The target is a bacterial antibiotic biosynthesis monooxygenase.

Target sequence: MLTKAVFATLVAREGKEAEVEVFLRSAKTIIEGEPGTRTWYAVKINSREYGIFDTFDDEKGMQTHLHGRVAEALAAQAPELFSEDPIISTYDILANT

Starting nanobody, numbered sequentially along the chain: QVQLQESGGGLVQAGGSLRLSCAASGRTDDILFTGWFRQAPGKEREFVAAVSWSDGGTYNADSVKGRFTISRDNAKNTVSLQMNSLKPEDTAVYYCAAVSVGISYSAIWQYWGQGTQVTVSS

Modelled complex:
């Protein structure tokens, strides 16, 4: 049963948009090795903005993901790829299908 | 554990074409993307293009869109960059680079070639 979610907002630096897409698509393979991350979506919001939406069964799975390899890579790449610090918010899931 | 070797660089007149190749050896099964970066003297290294090994999707920087085409050859573990309508501004050292599922994610592009010089004269 899904109980926790994370949403991250990313704003690509001008000229870094293609590189951000490669980063997000590469992260998919790493996430497939995280059983506690139940669903994971990387989305393009507009020409410069991207989002990541993830769901988890519990707090443990969420915290494992937030301290995982993709989160570490995101933090390390942020100064080069993004014009603003990523905004990461956590949520309780009220309903899902 | 992956070695990348570029070839095909050289001197060409403006408006001309070159084709760069990148051959991968070693543990090539772990590669997700292969791409090209370039660096002109006194400038930051910039992304040029990449291709996905999983679905063949291609990604190009705006500065080369319509002029450069990246492609892959699965049988030979090679990636090529066809560069058309070359301009003096394209003069740079071109580096092949690869993204791996691999070991450290603190630098997504984990493997780099030694570079090949492209010089476009007016």

Every structure and outcome here comes from computation, and none from a laboratory measurement.

Is binding predicted to be tighter, looser or the same with three changes to the starting binder: F to N at position 33, Y to W at position 59 and V to Q at position 101?

Result: Far looser, by prediction, so the starting design stays. Originally, binder F33 in CDR1 rests on target V22, R25 and S26, binder Y59 in CDR2 hydrogen-bonds to target R25, and binder V101 in CDR3 meets target T29. The candidate cannot be placed reliably on the target, and the blame cannot be divided among its changes.

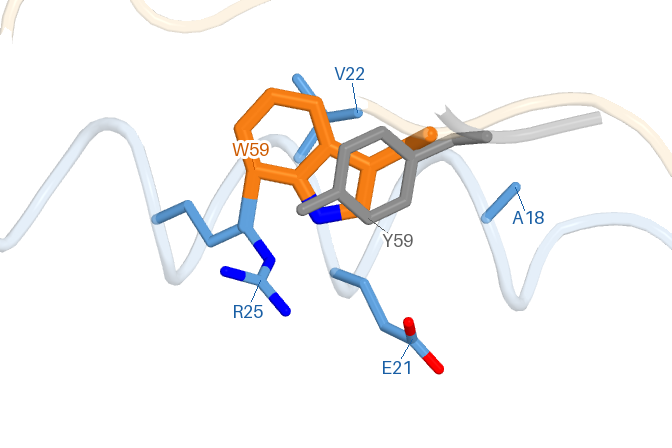
Y to W at binder position 59, with the old side chain gray, the new one orange, and target A18, E21, V22 and R25 blue. Throughout, dashed lines are the polar contacts of just the one model drawn; the text follows the consensus of the predictions, so the two can differ.

What's the verdict on S to T at position 106?

Result: Neutral. Predicted binding is about the same, and the change is dropped. This CDR3 residue hydrogen-bonds to target Q77 both before and after. The bond involves the backbone, which may be why an extra methyl group matters so little.

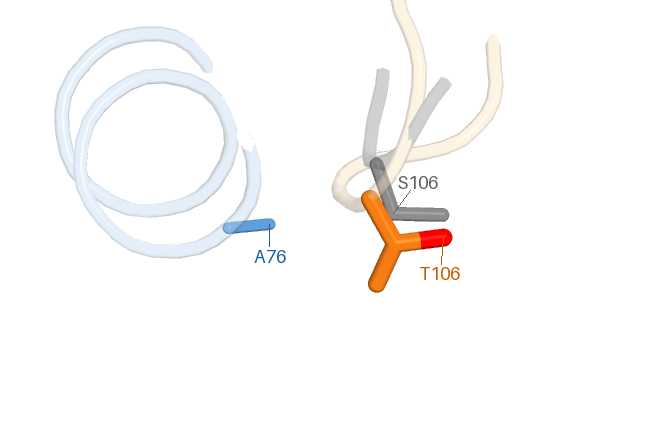
S to T at binder position 106, with target A76.

How does a candidate with S to V at position 104, S to M at position 106 and I to A at position 108 compare with the best design so far?

Result: It falls short in predicted affinity and is set aside. In CDR3, V104 grazes target R69, while M106 trades the backbone bond to target Q77 for packing against target S26, A27, I30, R69, V70 and A73. Shortening binder residue 108 keeps its contact with target Q77 but loses target F23, and binder Y105 leaves target I30. The losses may outweigh methionine's new packing, though no change is tested alone.

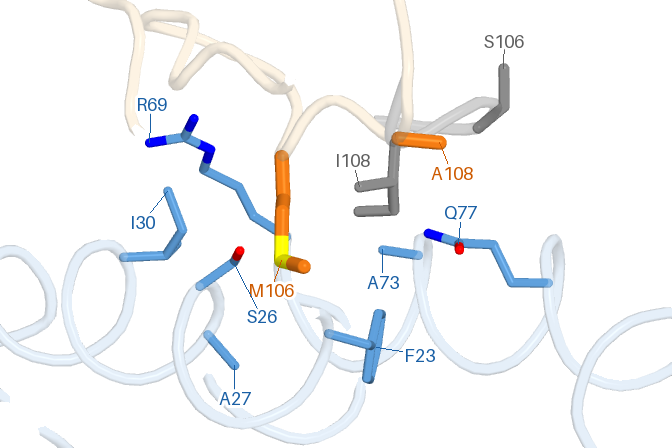
S to M at binder position 106 and I to A at position 108, with the old binder overlaid on the new pose, near target F23, I30, A73 and Q77.

Which direction does predicted binding move with Y to H at position 105?

Result: Nowhere; it stays about flat, and tyrosine remains. Binder Y105 in CDR3 lies against target I30 and A73, whereas the smaller histidine only brushes A73. The tyrosine's packing therefore seems to contribute little.

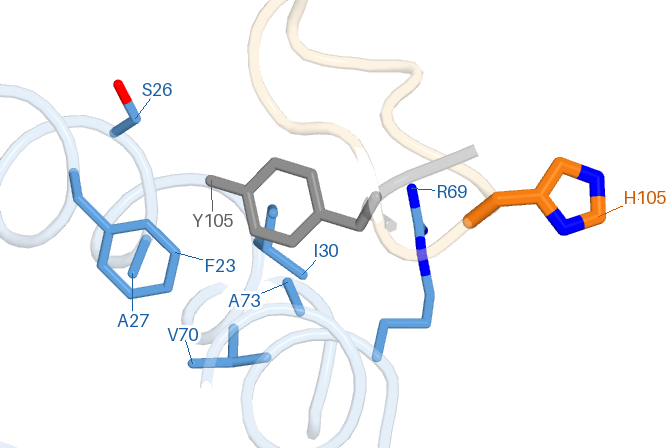
Y to H at binder position 105, with target residues including I30, R69 and A73.

Is I to W at position 103 enhancing, neutral or detrimental to modelled affinity?

Result: Enhancing, and the change is carried forward. Isoleucine at this CDR3 position makes no lasting contact. Tryptophan settles against target F23, A27, I30, V70 and A73 and adds a backbone hydrogen bond to target R69. Its broad ring probably suits this nonpolar patch, formed by two helical stretches of the target. The gain comes even though binder F37 parts from target E19 and binder Y105 from target I30.

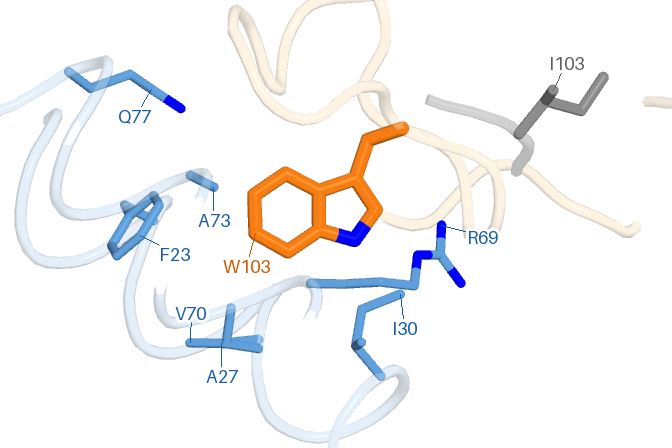
I to W at binder position 103, with the old binder overlaid on the new pose, among target F23, A27, I30, R69, V70 and A73.

Which is expected to bind more tightly, the candidate with D to E at position 55 or the best design so far?

Result: Neither; they look equivalent, so aspartate stays. Binder D55 in CDR2 only just reaches target R25, and glutamate, one carbon longer, forms a salt bridge with it. The cost of shedding water and ordering flexible side chains may cancel the attraction.

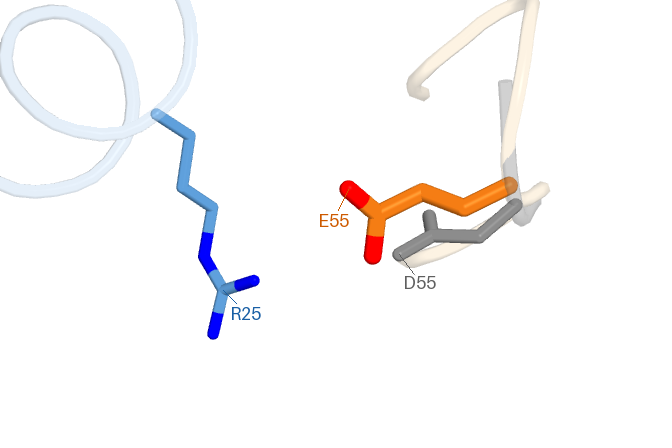
D to E at binder position 55, with target R25.

Does A to L at position 50 make binding tighter, looser or the same?

Result: Much looser in the prediction, so alanine is kept. Binder A50 in CDR2 makes glancing contact with target V22, and with leucine no dependable bound arrangement emerges. A light contact need not mean spare room: the larger side chain probably crowds target V22 or neighbouring binder residues.

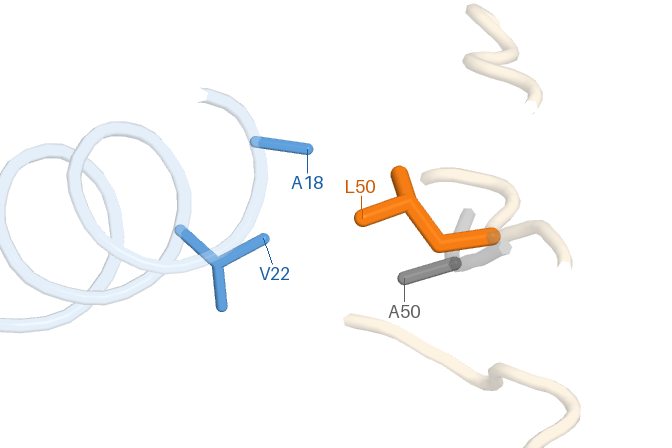
A to L at binder position 50, with target A18 and V22.

What's the verdict on F to G at position 33?

Result: Strongly unfavourable, with far weaker predicted binding, so phenylalanine stays. Its ring covers target V22, R25 and S26, and without it the binder's placement becomes uncertain. Glycine removes the side chain and also loosens the backbone, and either could contribute. Because this change comes alone, it singles out binder F33 as important.

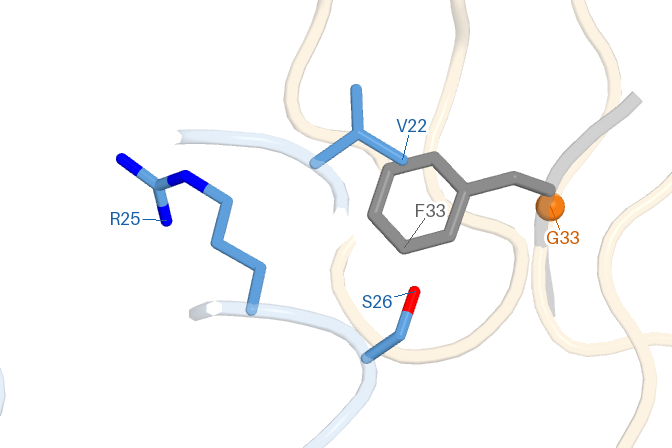
F to G at binder position 33, with target V22, R25 and S26.

How does Y to W at position 59, on its own, compare with the best design so far?

Result: Its computed affinity is lower, and it is not kept. Binder Y59 lies along target E21, V22 and R25 and hydrogen-bonds to that arginine. Tryptophan still meets target E21 and R25, but loses V22 and hydrogen-bonds to E21 instead. Tyrosine's hydroxyl can accept a hydrogen bond from arginine, while tryptophan's ring NH is a donor, so tyrosine seems the better match. A backbone bond gained between binder S106 and target Q77 does not make up the difference.

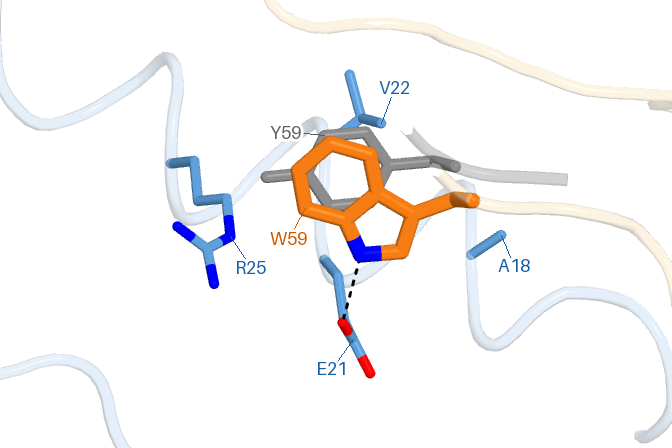
Y to W at binder position 59, with target A18, E21, V22 and R25.

Which way does binding move with F to L at position 33, V to T at position 99 and Y to L at position 105?

Result: Sharply downward, as modelled, and all three are discarded. Beforehand, binder F33 covers target V22, R25 and S26, binder V99 skims target V22 and S26, and binder Y105 leans on target R69 and E72. The candidate's structure is too uncertain to read new contacts from. Losing the F33 ring is a plausible cause, given the glycine result, but the other changes may share the blame.

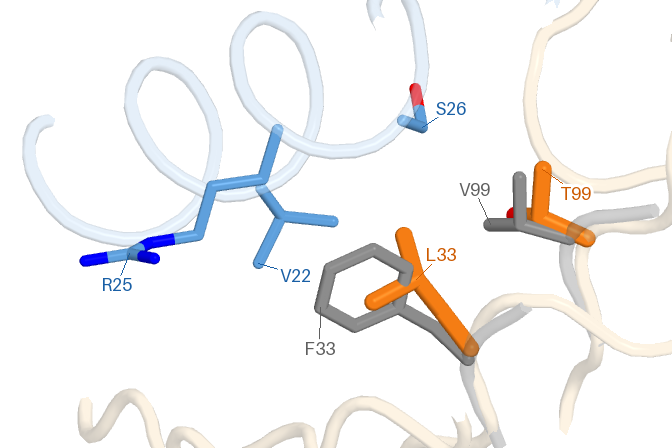
F to L at binder position 33 and V to T at position 99, with target V22, R25 and S26.

Is the effect of V to I at position 99 enhancing, neutral or detrimental?

Result: Enhancing for predicted affinity, so I99 joins W103 in the best design so far. Valine at this CDR3 position only skims target V22 and S26, whereas isoleucine sits against S26. One more carbon probably fills a small gap while preserving the branched, nonpolar shape. Binder F37 also regains target E19, and binder S106 its backbone bond to target Q77.

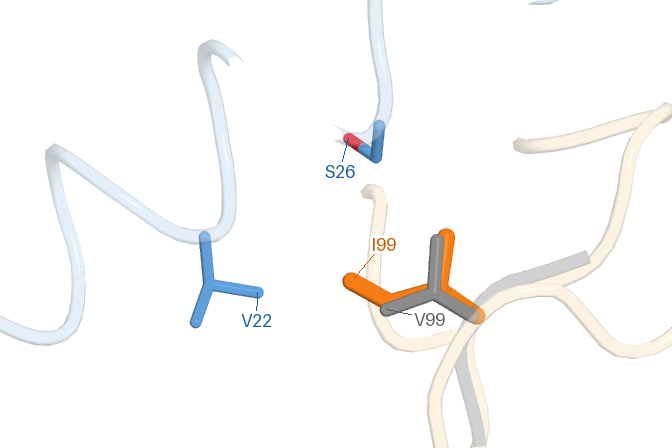
V to I at binder position 99, with target V22 and S26.

Which is predicted to bind more tightly, the best design so far or a candidate with F to L at position 33, S to G at position 106 and I to V at position 108?

Result: The best design so far, by a wide margin. Binder L33 keeps target V22 and S26 but loses R25. Binder G106 gives up the bond to target Q77 and merely grazes target A73 and A76. Binder V108 still meets target F23, and binder V101 gains target T29. Leucine may be a poor substitute for a flat ring lying along arginine, although the three changes cannot be separated here.

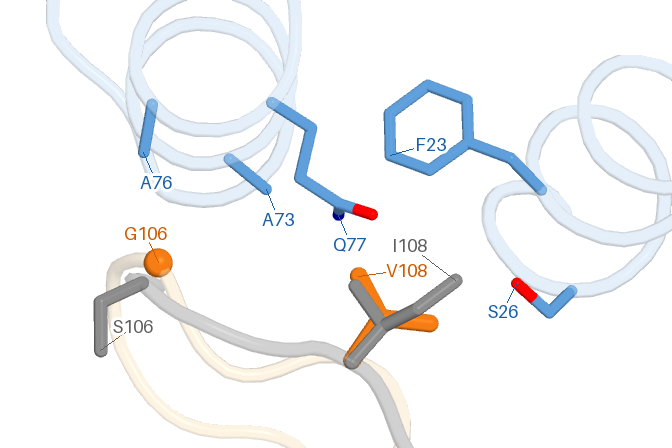
I to V at binder position 108 and S to G at position 106, with target F23, S26, A73, A76 and Q77.

Is binding tighter, looser or the same with Y to I at position 105?

Result: About the same, by prediction, and the change is not adopted. Either side chain rests against target E72, which suggests that this contact has no special need for an aromatic ring or a hydroxyl.

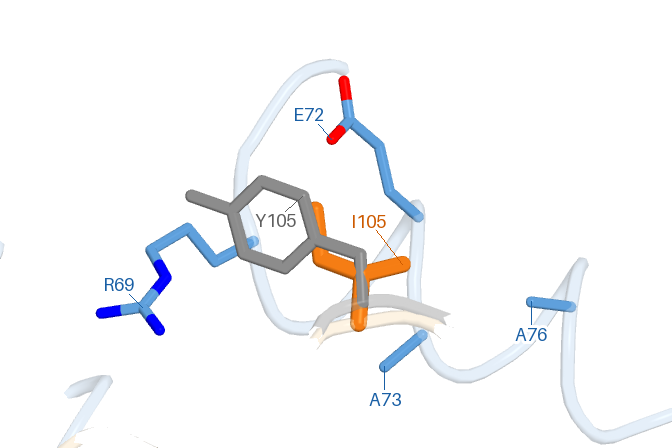
Y to I at binder position 105, with target R69, E72, A73 and A76.

What's the verdict on A to G at position 107?

Result: Neutral. Computed binding is essentially unchanged, and alanine stays. Both residues make only faint contact with target Q77 from CDR3. Neighbouring binder S106 loses its backbone bond to that glutamine, apparently at little cost.

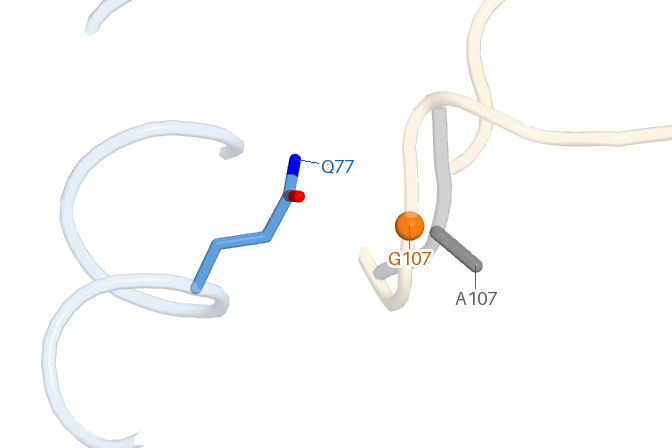
A to G at binder position 107, with target Q77.

How does S to A at position 106 compare with the best design so far?

Result: It matches it closely in predicted affinity, and serine is retained. Alanine loses the backbone bond to target Q77 and makes no consistent contact in its place, further evidence that this bond is dispensable.

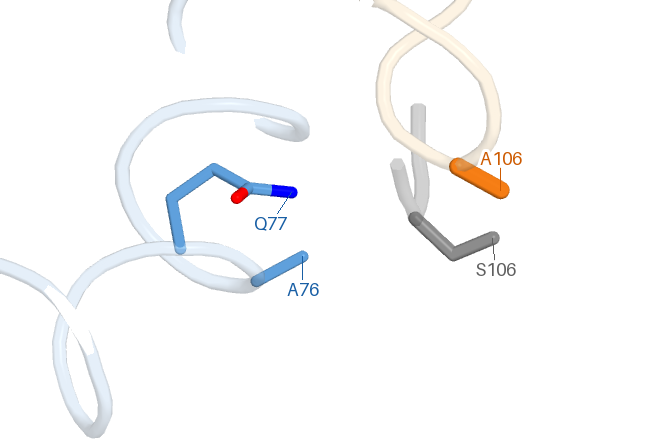
S to A at binder position 106, with target A76 and Q77.

Which direction does binding move with V to K at position 101, Y to S at position 105 and I to Y at position 108?

Result: Upward in the prediction, and all three are carried forward. Binder K101 lacks valine's backbone bond to target R69 and lightly touches target T29. Binder S105 keeps the contact with target E72. Binder Y108 reaches target Q77 as well as F23, where isoleucine meets only F23, and binder F37 loses target E19. Tyrosine, aromatic with a polar tip, plausibly suits a site between phenylalanine and glutamine, but the gain can be credited only to the set.

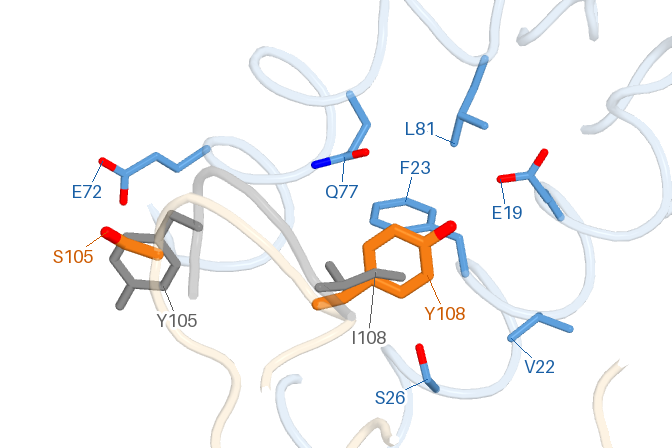
I to Y at binder position 108 and Y to S at position 105, with target residues including F23, E72, Q77 and L81.

Taken together, are L to I at position 32, T to M at position 34 and S to R at position 106 enhancing, neutral or detrimental?

Result: Neutral for modelled affinity, so none is kept. In CDR1, I32 meets target S26 and T29 just as leucine does, and residue 34 has no stable contact in either form. Binder R106 swaps the bond to target Q77 for packing against target E72. Binder G102 gains a backbone bond to target T29, and binder W103 gains packing against target R69. The contacts do not explain why these additions bring no benefit.

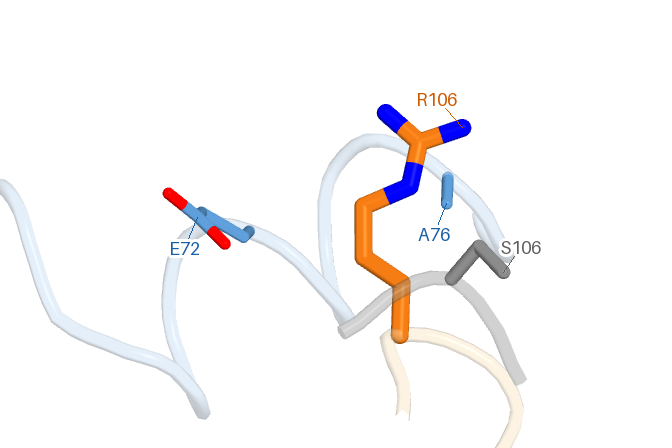
S to R at binder position 106, with target E72 and A76.

Which is expected to bind more tightly, the candidate with G to E at position 57 or the best design so far?

Result: Neither; they come out level, and glycine stays. This CDR2 position makes no sustained target contact with either residue, so the added charge seems to find no partner. Elsewhere, hydrogen bonds appear from binder G102 to target T29 and from binder W103 to target S26, while that from binder S106 to target Q77 disappears.

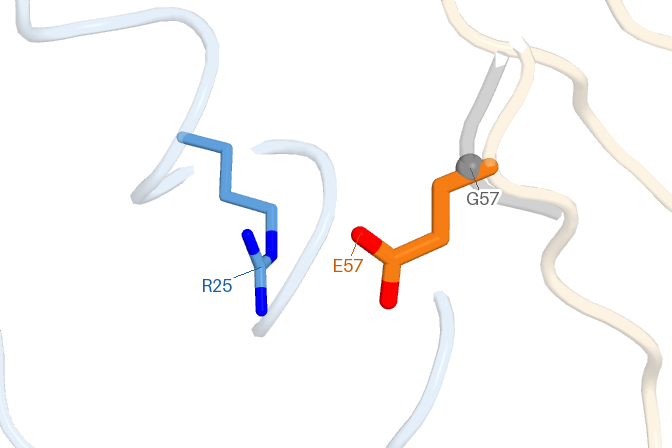
G to E at binder position 57, with target R25.

Which design is best overall?

It carries V to I at position 99, V to K at position 101, I to W at position 103, Y to S at position 105 and I to Y at position 108, all in CDR3. It is predicted to bind far better than the starting design, and its interface is modelled with confidence.

Final sequence: QVQLQESGGGLVQAGGSLRLSCAASGRTDDILFTGWFRQAPGKEREFVAAVSWSDGGTYNADSVKGRFTISRDNAKNTVSLQMNSLKPEDTAVYYCAAISKGWSSSAYWQYWGQGTQVTVSS

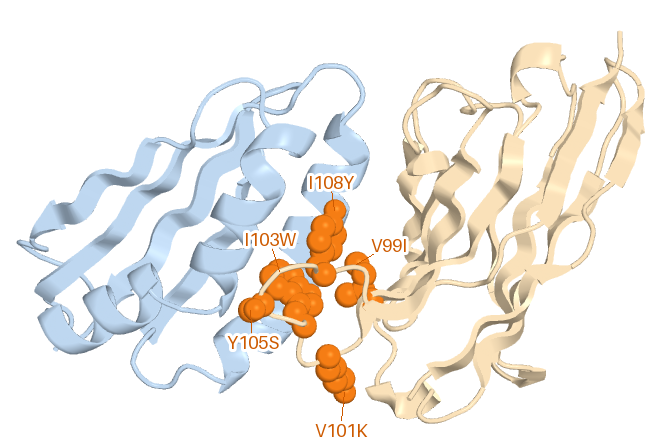
The whole final complex, with the target pale blue, the binder pale orange and the side chains that differ from the start as orange spheres.

What does this target want from a binder?

The predictions favour aromatic side chains laid against the target's helices. Binder F33 and Y59 cover the face around target V22 and R25, with the tyrosine also hydrogen-bonding to R25. Binder W103 supplies a large ring for the nonpolar patch of target F23, A27, I30, V70 and A73. Close by, size seems to need fine adjustment: isoleucine is preferred to valine at binder position 99, against target S26, while position 50, beside target V22, does better with a small alanine. Binder Y108, against target F23 and Q77, is favoured in combination with binder K101 and S105.

The predictions argue against leucine at binder position 50, tryptophan at 59 and giving up the ring at 33, since every candidate without it fares far worse. Smaller residues at 108 appear only in poorer candidates, though always alongside other changes. Binder positions 55, 57, 105, 106 and 107 tolerate the single changes tried without improving. An extra salt bridge or hydrogen bond is no assurance of better predicted binding here; the gains traceable to a single change both come with added packing by a hydrophobic side chain.